Q: The target is a BRCT domain-containing protein from a Gammaproteobacteria bacterium.

Target sequence: MWEDKIDQLRIAGATYCLTGDFVSGDRDAVDMMLRCLGATTSTSVNRSVDYLVIGTLASHDWLYTSHGRKIEKALHLKREGSPIAVITERTLLKHTRQLTNPV

Starting nanobody, numbered sequentially along the chain: QVQLAESGGGLVQPGGSLRLSCSASGGTDSIIVMGWYRQAPGKQRELVASILMGGEVRTNYADSVKGRFTISRDNVEKRVYLEMNNLKPEDTAVYYCNAFSDEGNYWGQGTQVTVSS

Co-folded model of the target and the binder:
Amino acid sequence: MWEDKIDQLRIAGATYCLTGDFVSGDRDAVDMMLRCLGATTSTSVNRSVDYLVIGTLASHDWLYTSHGRKIEKALHLKREGSPIAVITERTLLKHTRQLTNPV
Amino acid sequence: QVQLAESGGGLVQPGGSLRLSCSASGGTDSIIVMGWYRQAPGKQRELVASILMGGEVRTNYADSVKGRFTISRDNVEKRVYLEMNNLKPEDTAVYYCNAFSDEGNYWGQGTQVTVSS
Repeated sequence: MWEDKIDQLRIAGATYCLTGDFVSGDRDAVDMMLRCLGATTSTSVNRSVDYLVIGTLASHDWLYTSHGRKIEKALHLKREGSPIAVITERTLLKHTRQLTNPV
Repeated sequence: QVQLAESGGGLVQPGGSLRLSCSASGGTDSIIVMGWYRQAPGKQRELVASILMGGEVRTNYADSVKGRFTISRDNVEKRVYLEMNNLKPEDTAVYYCNAFSDEGNYWGQGTQVTVSS
């Protein structure tokens, strides 16, 4: 599964949309984590969304599901000039886990 | 596998205070966020407060509890606390401890808080 290349993940002040099934937990749990870090979440992909996060358990047959439609809409918005980024659950958790490290 | 144990619920008069505790055990080093949710009869479960478990202290509160409730943590003992002050009848609910990790999402069994005269 492809994703956008991101040097830094902006969480505080950003709007996230979640799609697919998450290995780390359900979407409500990821929502709680994002809001604890200062983000807002959206149930739909629209021009206010800064990041679309794809759960690790996404099906290869996703093109014909509501999951696939969110990805396709994000790609459409990118073509129209939106700065929306598509990232994976793994990328999100990697960046957030670093915030809990001592030192 | 993380296990959560809550305590501190009970019956209290309006304007009173309670302190909830939640202890985590098991694979606790993987926990990113802990917090409290509540569910009143006939309502959806809602976030009350959450706290980042490590690094800089970061918290989030539901608007309805800001200024009255305080979440805190003990990272050595892997515990979180919810100090609930100036309690109101609308705070009546079952309160659930929650722990989110990069490997799973875990819930306590819930503790009843009842605010009634």

A: All structures and changes in binding described here are computed predictions, and none has been measured.

Q: The first variant is R58Y+G104T. In the binder's CDR2, R58 grazes target C36, L37 and L99, and in CDR3, G104 makes a backbone hydrogen bond with target S24. What happens?

A: Predicted binding is much weaker, and the variant has no reliable placement on the target. Threonine may crowd the close backbone approach that glycine allows, but the tyrosine could also be responsible. The starting nanobody remains the working design.

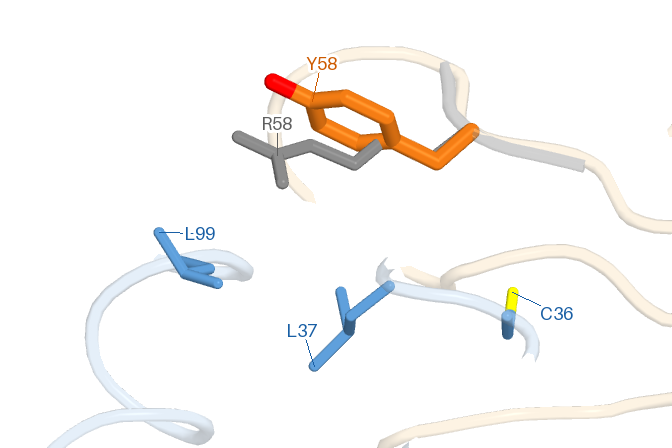
R58Y laid onto the earlier pose near target C36, L37 and L99, with the old side chain gray, the new one orange and target residues blue. These views use one predicted model apiece and draw its polar contacts as dashes; the discussion ignores those that don't recur across predictions.

Q: What about D102E, where the binder's CDR3 aspartate forms a salt bridge with target R97?

A: The edit is predicted to be tolerated, with essentially no change, and is not kept. Glutamate preserves the salt bridge and also rests against R97, suggesting that either acid can reach this partner.

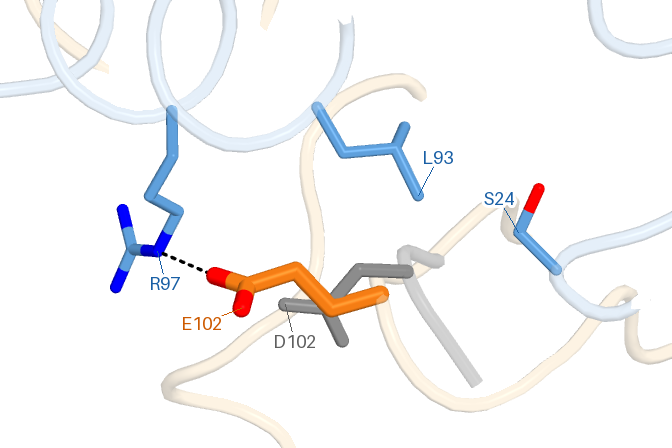
D102E with target S24, L93 and R97.

Q: Next is G54L+D102Q. G54 in CDR2 lightly touches target L99 and T100, and D102 has its salt bridge to target R97.

A: The pair is predicted to destabilize the complex severely and is dropped. No dependable binding arrangement emerges. Glutamine lacks the charge needed for a salt bridge, and leucine may strain a glycine turn, so either could explain the loss.

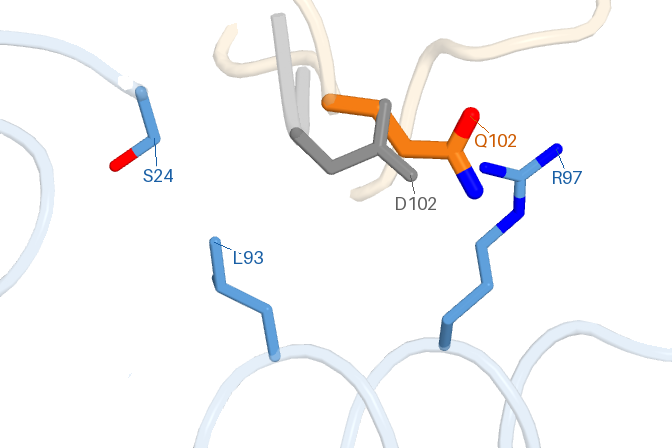
D102Q laid onto the earlier pose, with target S24, L93 and R97.

Q: Binder F100, in CDR3, lies against target S24, A29, V30, M33 and L93. How does F100M fare?

A: Predicted binding is weaker, so phenylalanine stays. The variant's position on the target is uncertain. Methionine is also hydrophobic, but in this design it may fill the largely nonpolar patch less well than a rigid ring.

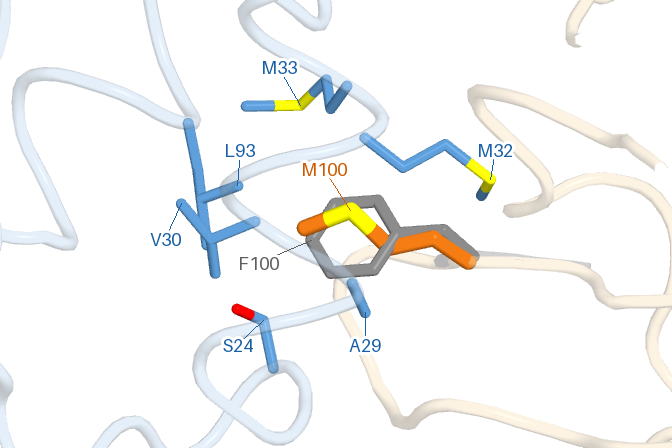
F100M with target S24, A29, V30, M32, M33 and L93.

Q: And I32Y+F100R+D102E? I32 in CDR1 contacts target M33 and R97, F100 covers the patch around target V30, and D102 pairs with target R97.

A: This combination is computed to be highly unfavorable, with no trustworthy docking, and is discarded. Since D102E alone is neutral, suspicion falls on the other edits. Arginine brings charge to a nonpolar patch, and tyrosine may be too large for position 32.

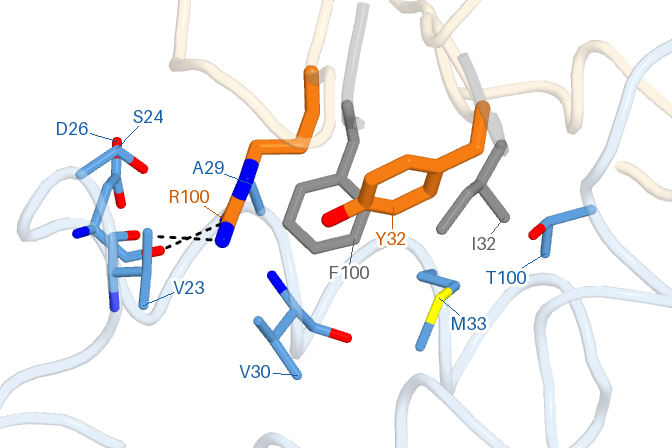
F100R and I32Y with target V23, S24, D26, A29, V30, M33 and T100.

Q: G54T+G104Y replaces two binder glycines, the first skimming target L99 and T100, the second hydrogen-bonded to the backbone of target S24.

A: The variant is far inferior by the score and is set aside. Its contacts cannot be assigned with confidence. Glycine permits backbone angles that other residues resist, so one or both loops may lose their shape.

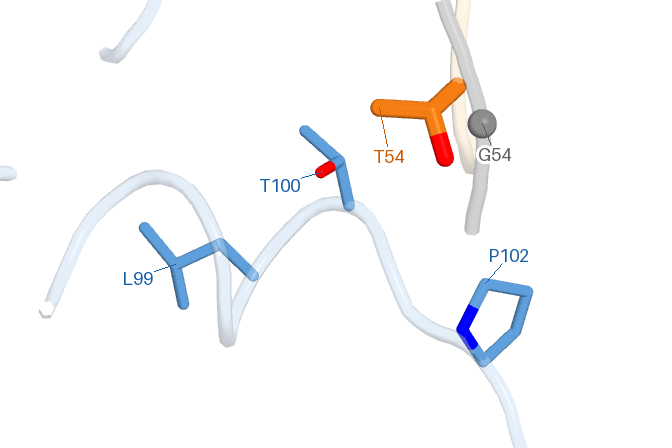
G54T with target L99, T100 and P102.

Q: What comes of I32F+S50T+N105S? I32 meets target M33 and R97, S50 in CDR2 meets target C36, and N105 in CDR3 meets target A29.

A: Predicted binding falls sharply, and none of the three is kept. The nanobody finds no well-defined seat. A ring at 32 may fit poorly, as suspected for tyrosine, but neither aromatic edit appears alone.

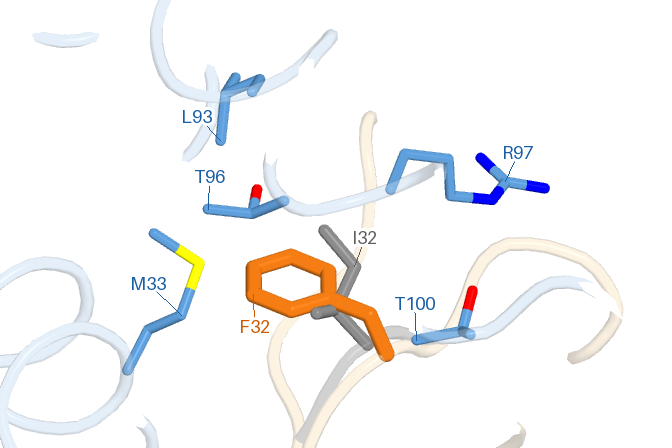
I32F laid onto the earlier pose, with target M33, L93, T96, R97 and T100.

Q: F100S+S101Y changes neighbors in CDR3. F100 spans the patch from target A29 to L93, while S101 only brushes target S24.

A: These edits are predicted to be very damaging and go no further. The modelled complex is unreliable. Serine probably leaves the hydrophobic patch uncovered, and a ring on the next residue may point the wrong way to compensate.

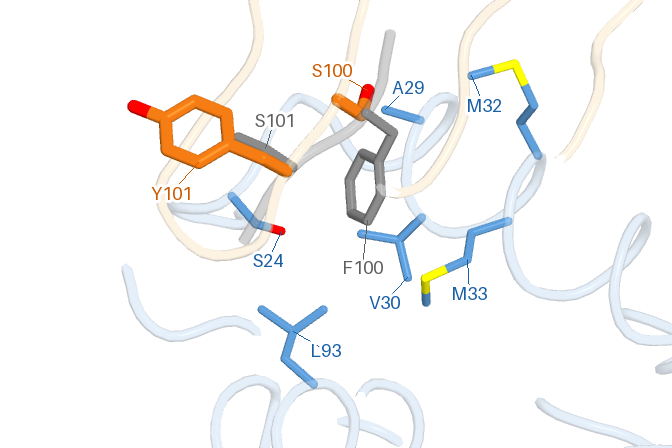
F100S and S101Y with target S24, A29, V30, M32, M33 and L93.

Q: How about G104A+N105H, where G104 bonds to the backbone of target S24 and N105 sits against target A29?

A: The working design stays, because predicted binding is much weaker. Again the placement is unresolved. Threonine, tyrosine and alanine at 104 all occur in much poorer variants, which suggests a need for glycine, though each comes with another edit.

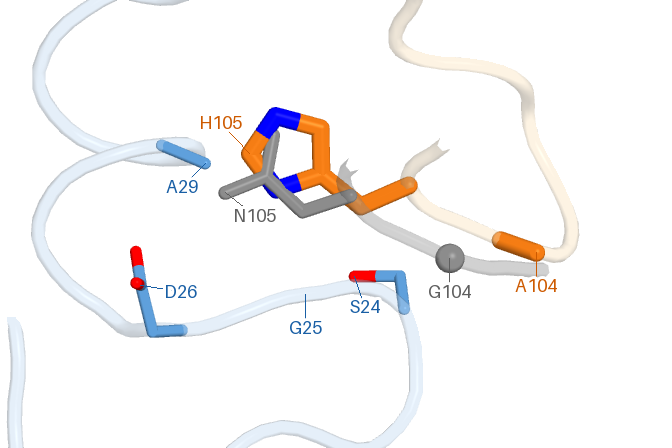
N105H and G104A with target S24, G25, D26 and A29.

Q: Now I51M+G54L+E103V. All three binder residues make only glancing contact: I51 with target C36, G54 with target L99 and T100, and E103 with target V23 and S24.

A: Together they are computed to be strongly unfavorable and are rejected. No convincing complex forms. Such faint contacts do not explain the loss, which may instead reflect altered loop structure.

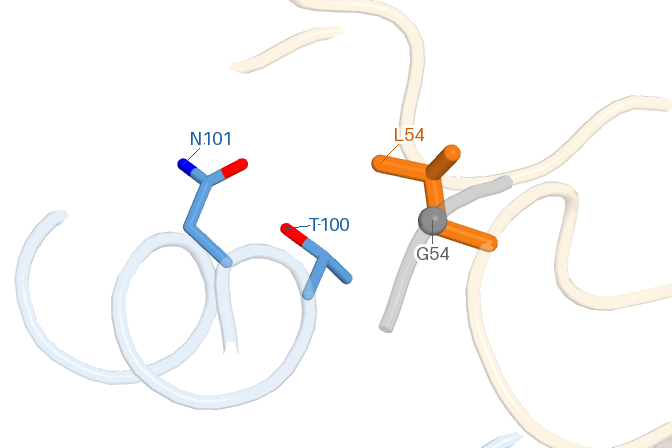
G54L with target T100 and N101.

Q: In S50N+L52A+E103Y, S50 starts against target C36, L52 in CDR2 against target L37, L99 and T100, and E103 at the fringe of target V23 and S24. What is the result?

A: Predicted binding is stronger, and this becomes the working design. N50 keeps the C36 contact and adds a hydrogen bond to the backbone of target M32. A52 merely grazes target C36 and L37, and Y103 grazes target S24 and R97. Elsewhere, binder D29 gains a backbone hydrogen bond to target N101, and R58 settles against target L37. Asparagine's longer reach and the room freed by alanine may let the nanobody reseat, but the credit belongs to the set.

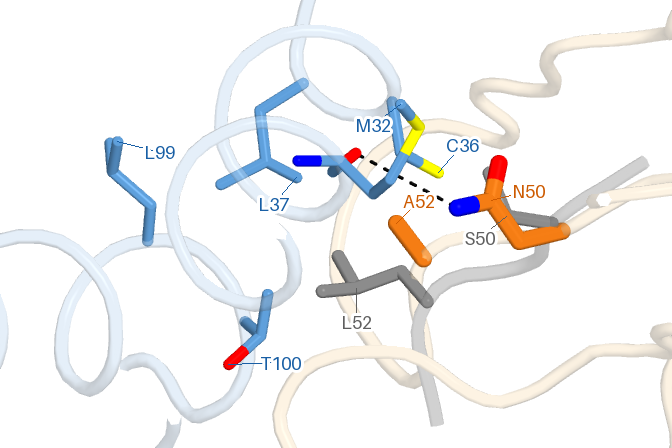
L52A and S50N with target M32, C36, L37, L99 and T100.

Q: Binder N105 now only skims target S24, G25 and A29. What does N105E do?

A: Predicted binding is about the same, and the edit is not adopted. Glutamate lands near the like charge of target D26, and N50 loses its hydrogen bond to target M32. Both look costly, so the contacts do not explain the neutral result.

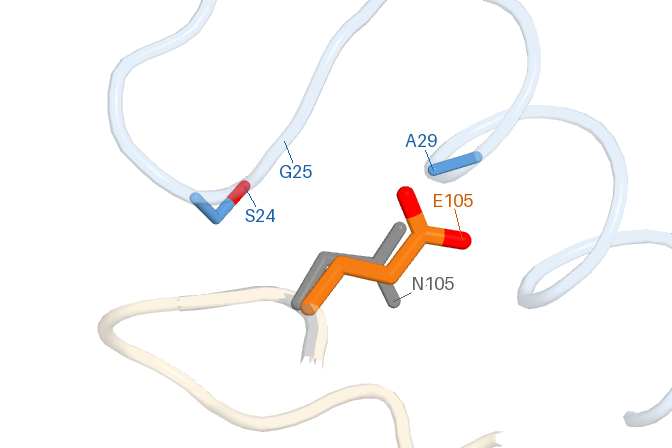
N105E with target S24, G25 and A29.

Q: What about R58K, with the binder's arginine lying against target L37?

A: It is inferior by the score, so arginine stays. Lysine still contacts L37, and binder framework residue N60 gains contact with target C36. Nothing in these contacts accounts for the decline.

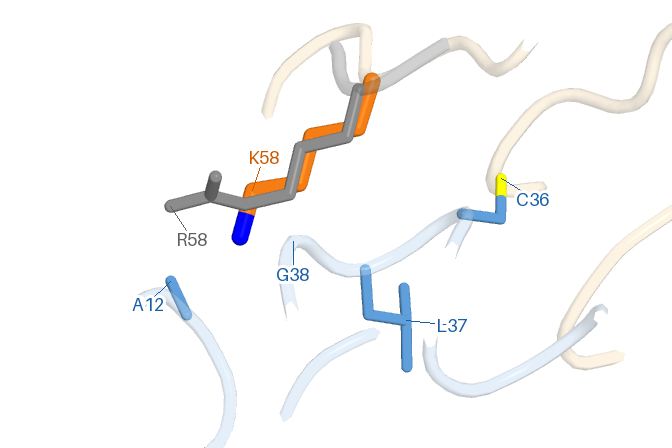
R58K with target A12, C36, L37 and G38.

Q: N50S+A52L+G54R restores two starting residues and adds an arginine. N50 bonds to target M32 and touches C36, A52 grazes target C36 and L37, and G54 grazes target T100.

A: This is predicted to destabilize the complex greatly and is not retained. Its orientation on the target is uncertain. Serine may be too short for the M32 bond, but the added bulk at 52 and 54 prevents a clean test of that idea.

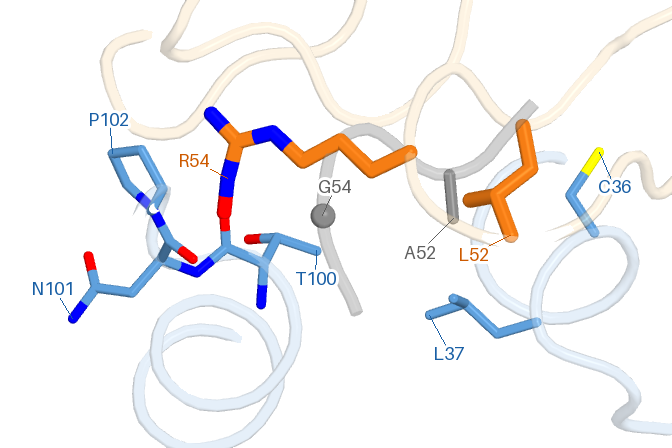
G54R and A52L with target C36, L37, T100, N101 and P102.

Q: D102E comes up on the current working design, where D102 both rests against target R97 and forms a salt bridge with it.

A: Here the edit is predicted to be advantageous, and it joins the working design. E102 keeps the salt bridge and contacts target L93, while binder I32 gains contact with R97. The same edit is neutral in the starting nanobody, so the extra methylene probably helps only after the changes at 50, 52 and 103.

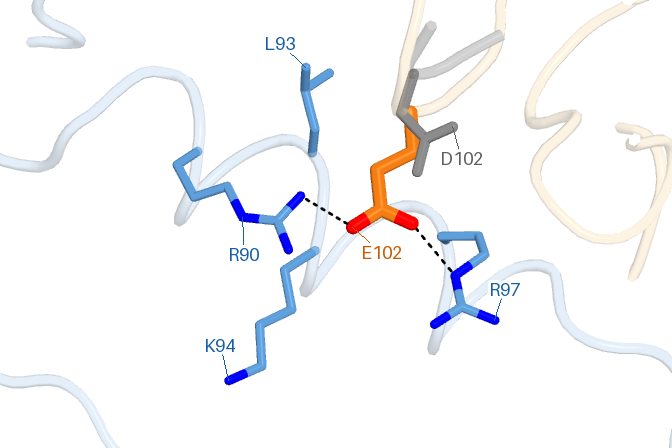
D102E with target R90, L93, K94 and R97.

Q: How does R58H+N105R fare? R58 lies against target L37, and N105 now makes a backbone hydrogen bond with target S24.

A: Predicted binding is far weaker, and both edits are dropped. H58 still touches L37. R105 lies against target G25 and A29 but lacks the S24 bond, and forms no salt bridge with nearby target D26. Losing the backbone bond may matter, although histidine could share the blame.

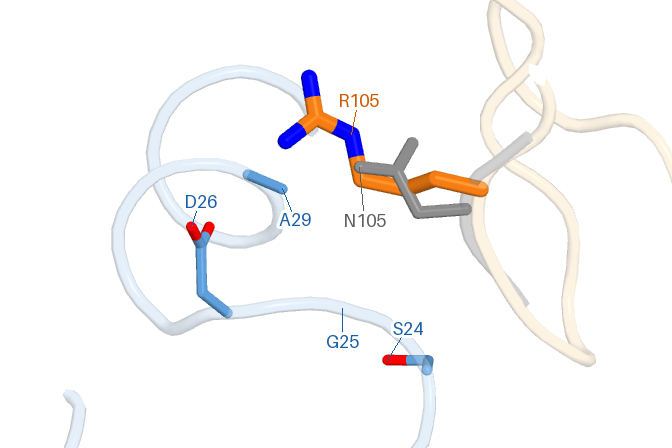
N105R with target S24, G25, D26 and A29.

Q: Next comes D29S+G54P+Y103L. D29 in CDR1 now lightly touches target R97 and N101, G54 brushes target T100, and Y103 has no persistent target contact.

A: The set is computed to be unfavorable and is left behind. S29 makes a backbone hydrogen bond to target T100, P54 contacts target L99 and T100, and L103 stays clear. Binder I32 gains target L37 but loses T96 and R97, and binder L47 loses target M32. The new contacts seem to come with a shift that sacrifices established ones.

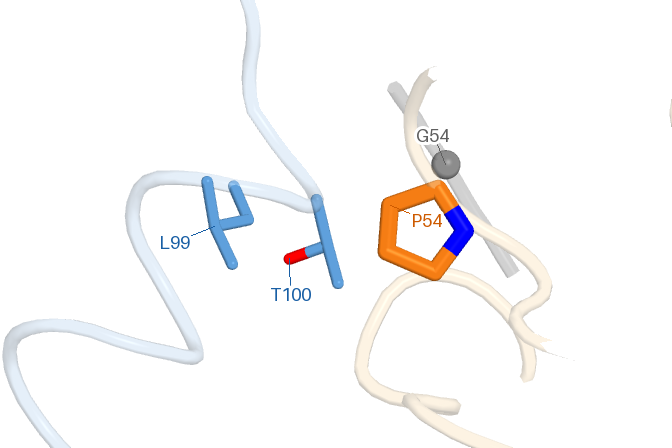
G54P with target L99 and T100.

Q: And S30N+V33I+Y103H? In CDR1, S30 grazes target R97 and V33 nestles against target M33, C36 and L37. Y103 makes no lasting contact.

A: This variant is inferior by the score, so the working design holds. N30 leans on target R97 and H103 brushes target S24, while I33 keeps target M33 and C36 but loses L37. Valine may already fill this space, though its effect is not isolated.

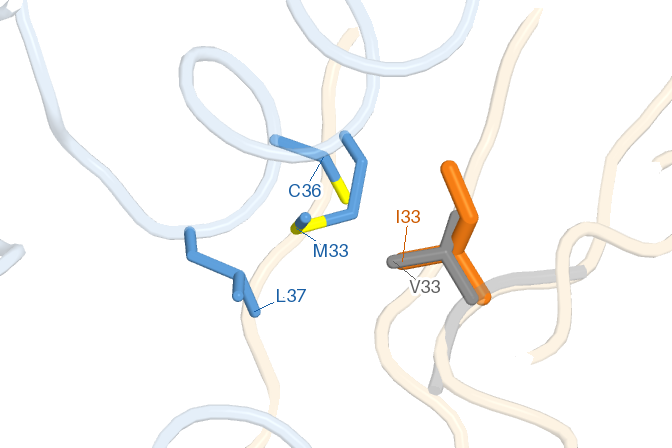
V33I with target M33, C36 and L37.

Q: What happens with R58K+F100M? R58 contacts target L37, and F100 covers target S24, A29, V30, M33 and L93.

A: The pair is predicted to stabilize the complex and is carried forward, even though each edit alone is unfavorable in an earlier design. K58 keeps L37, and M100 covers just A29, V30 and M33. Binder I32 gains target T100, N60 gains target C36, and E102 trades target L93 for K94. The slimmer side chains may allow a closer fit elsewhere, but whether they depend on each other or on the earlier edits is unresolved.

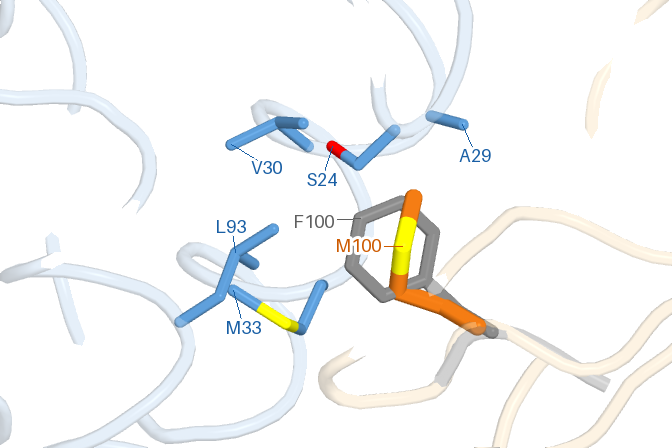
F100M with target S24, A29, V30, M33 and L93.

Q: Which design is best overall?

A: It is this last one, carrying S50N+L52A+R58K+F100M+D102E+E103Y. Its predicted binding is far stronger than that of the start, and its interface is modelled with confidence.

Final sequence: QVQLAESGGGLVQPGGSLRLSCSASGGTDSIIVMGWYRQAPGKQRELVANIAMGGEVKTNYADSVKGRFTISRDNVEKRVYLEMNNLKPEDTAVYYCNAMSEYGNYWGQGTQVTVSS

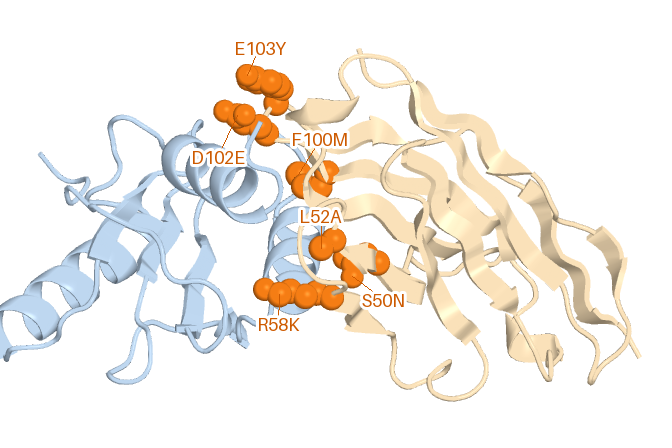
The whole final complex, with the target pale blue, the binder pale orange and side chains that differ from the start as orange spheres.

Q: What does this target want from a binder?

A: The predictions favor hydrophobic cover for its helical face. Binder I32 contacts target M33, L93, T96, R97 and T100, V33 meets target M33, C36 and L37, and framework L47 meets target M32. Position 100 needs a sizable nonpolar side chain over target A29, V30 and M33, with phenylalanine or methionine preferred according to context. The choice of arginine or lysine at 58, against target L37, also depends on context.

Around that core, they favor an acid at 102 for target R97, preferably glutamate in the later designs, and asparagine at 50 for the target's M32 backbone, accompanied by a small residue at 52. The final model adds a salt bridge from framework R45 to target D26, and backbone hydrogen bonds from binder D29, G55 and N105 to target N101, T100 and S24, respectively.

The predictions discourage replacing the binder's glycines at 54 and 104, placing a ring at 32, putting a polar or charged residue at 100, and removing the charge at 102. Those warnings all come from combined edits, so each is an inference.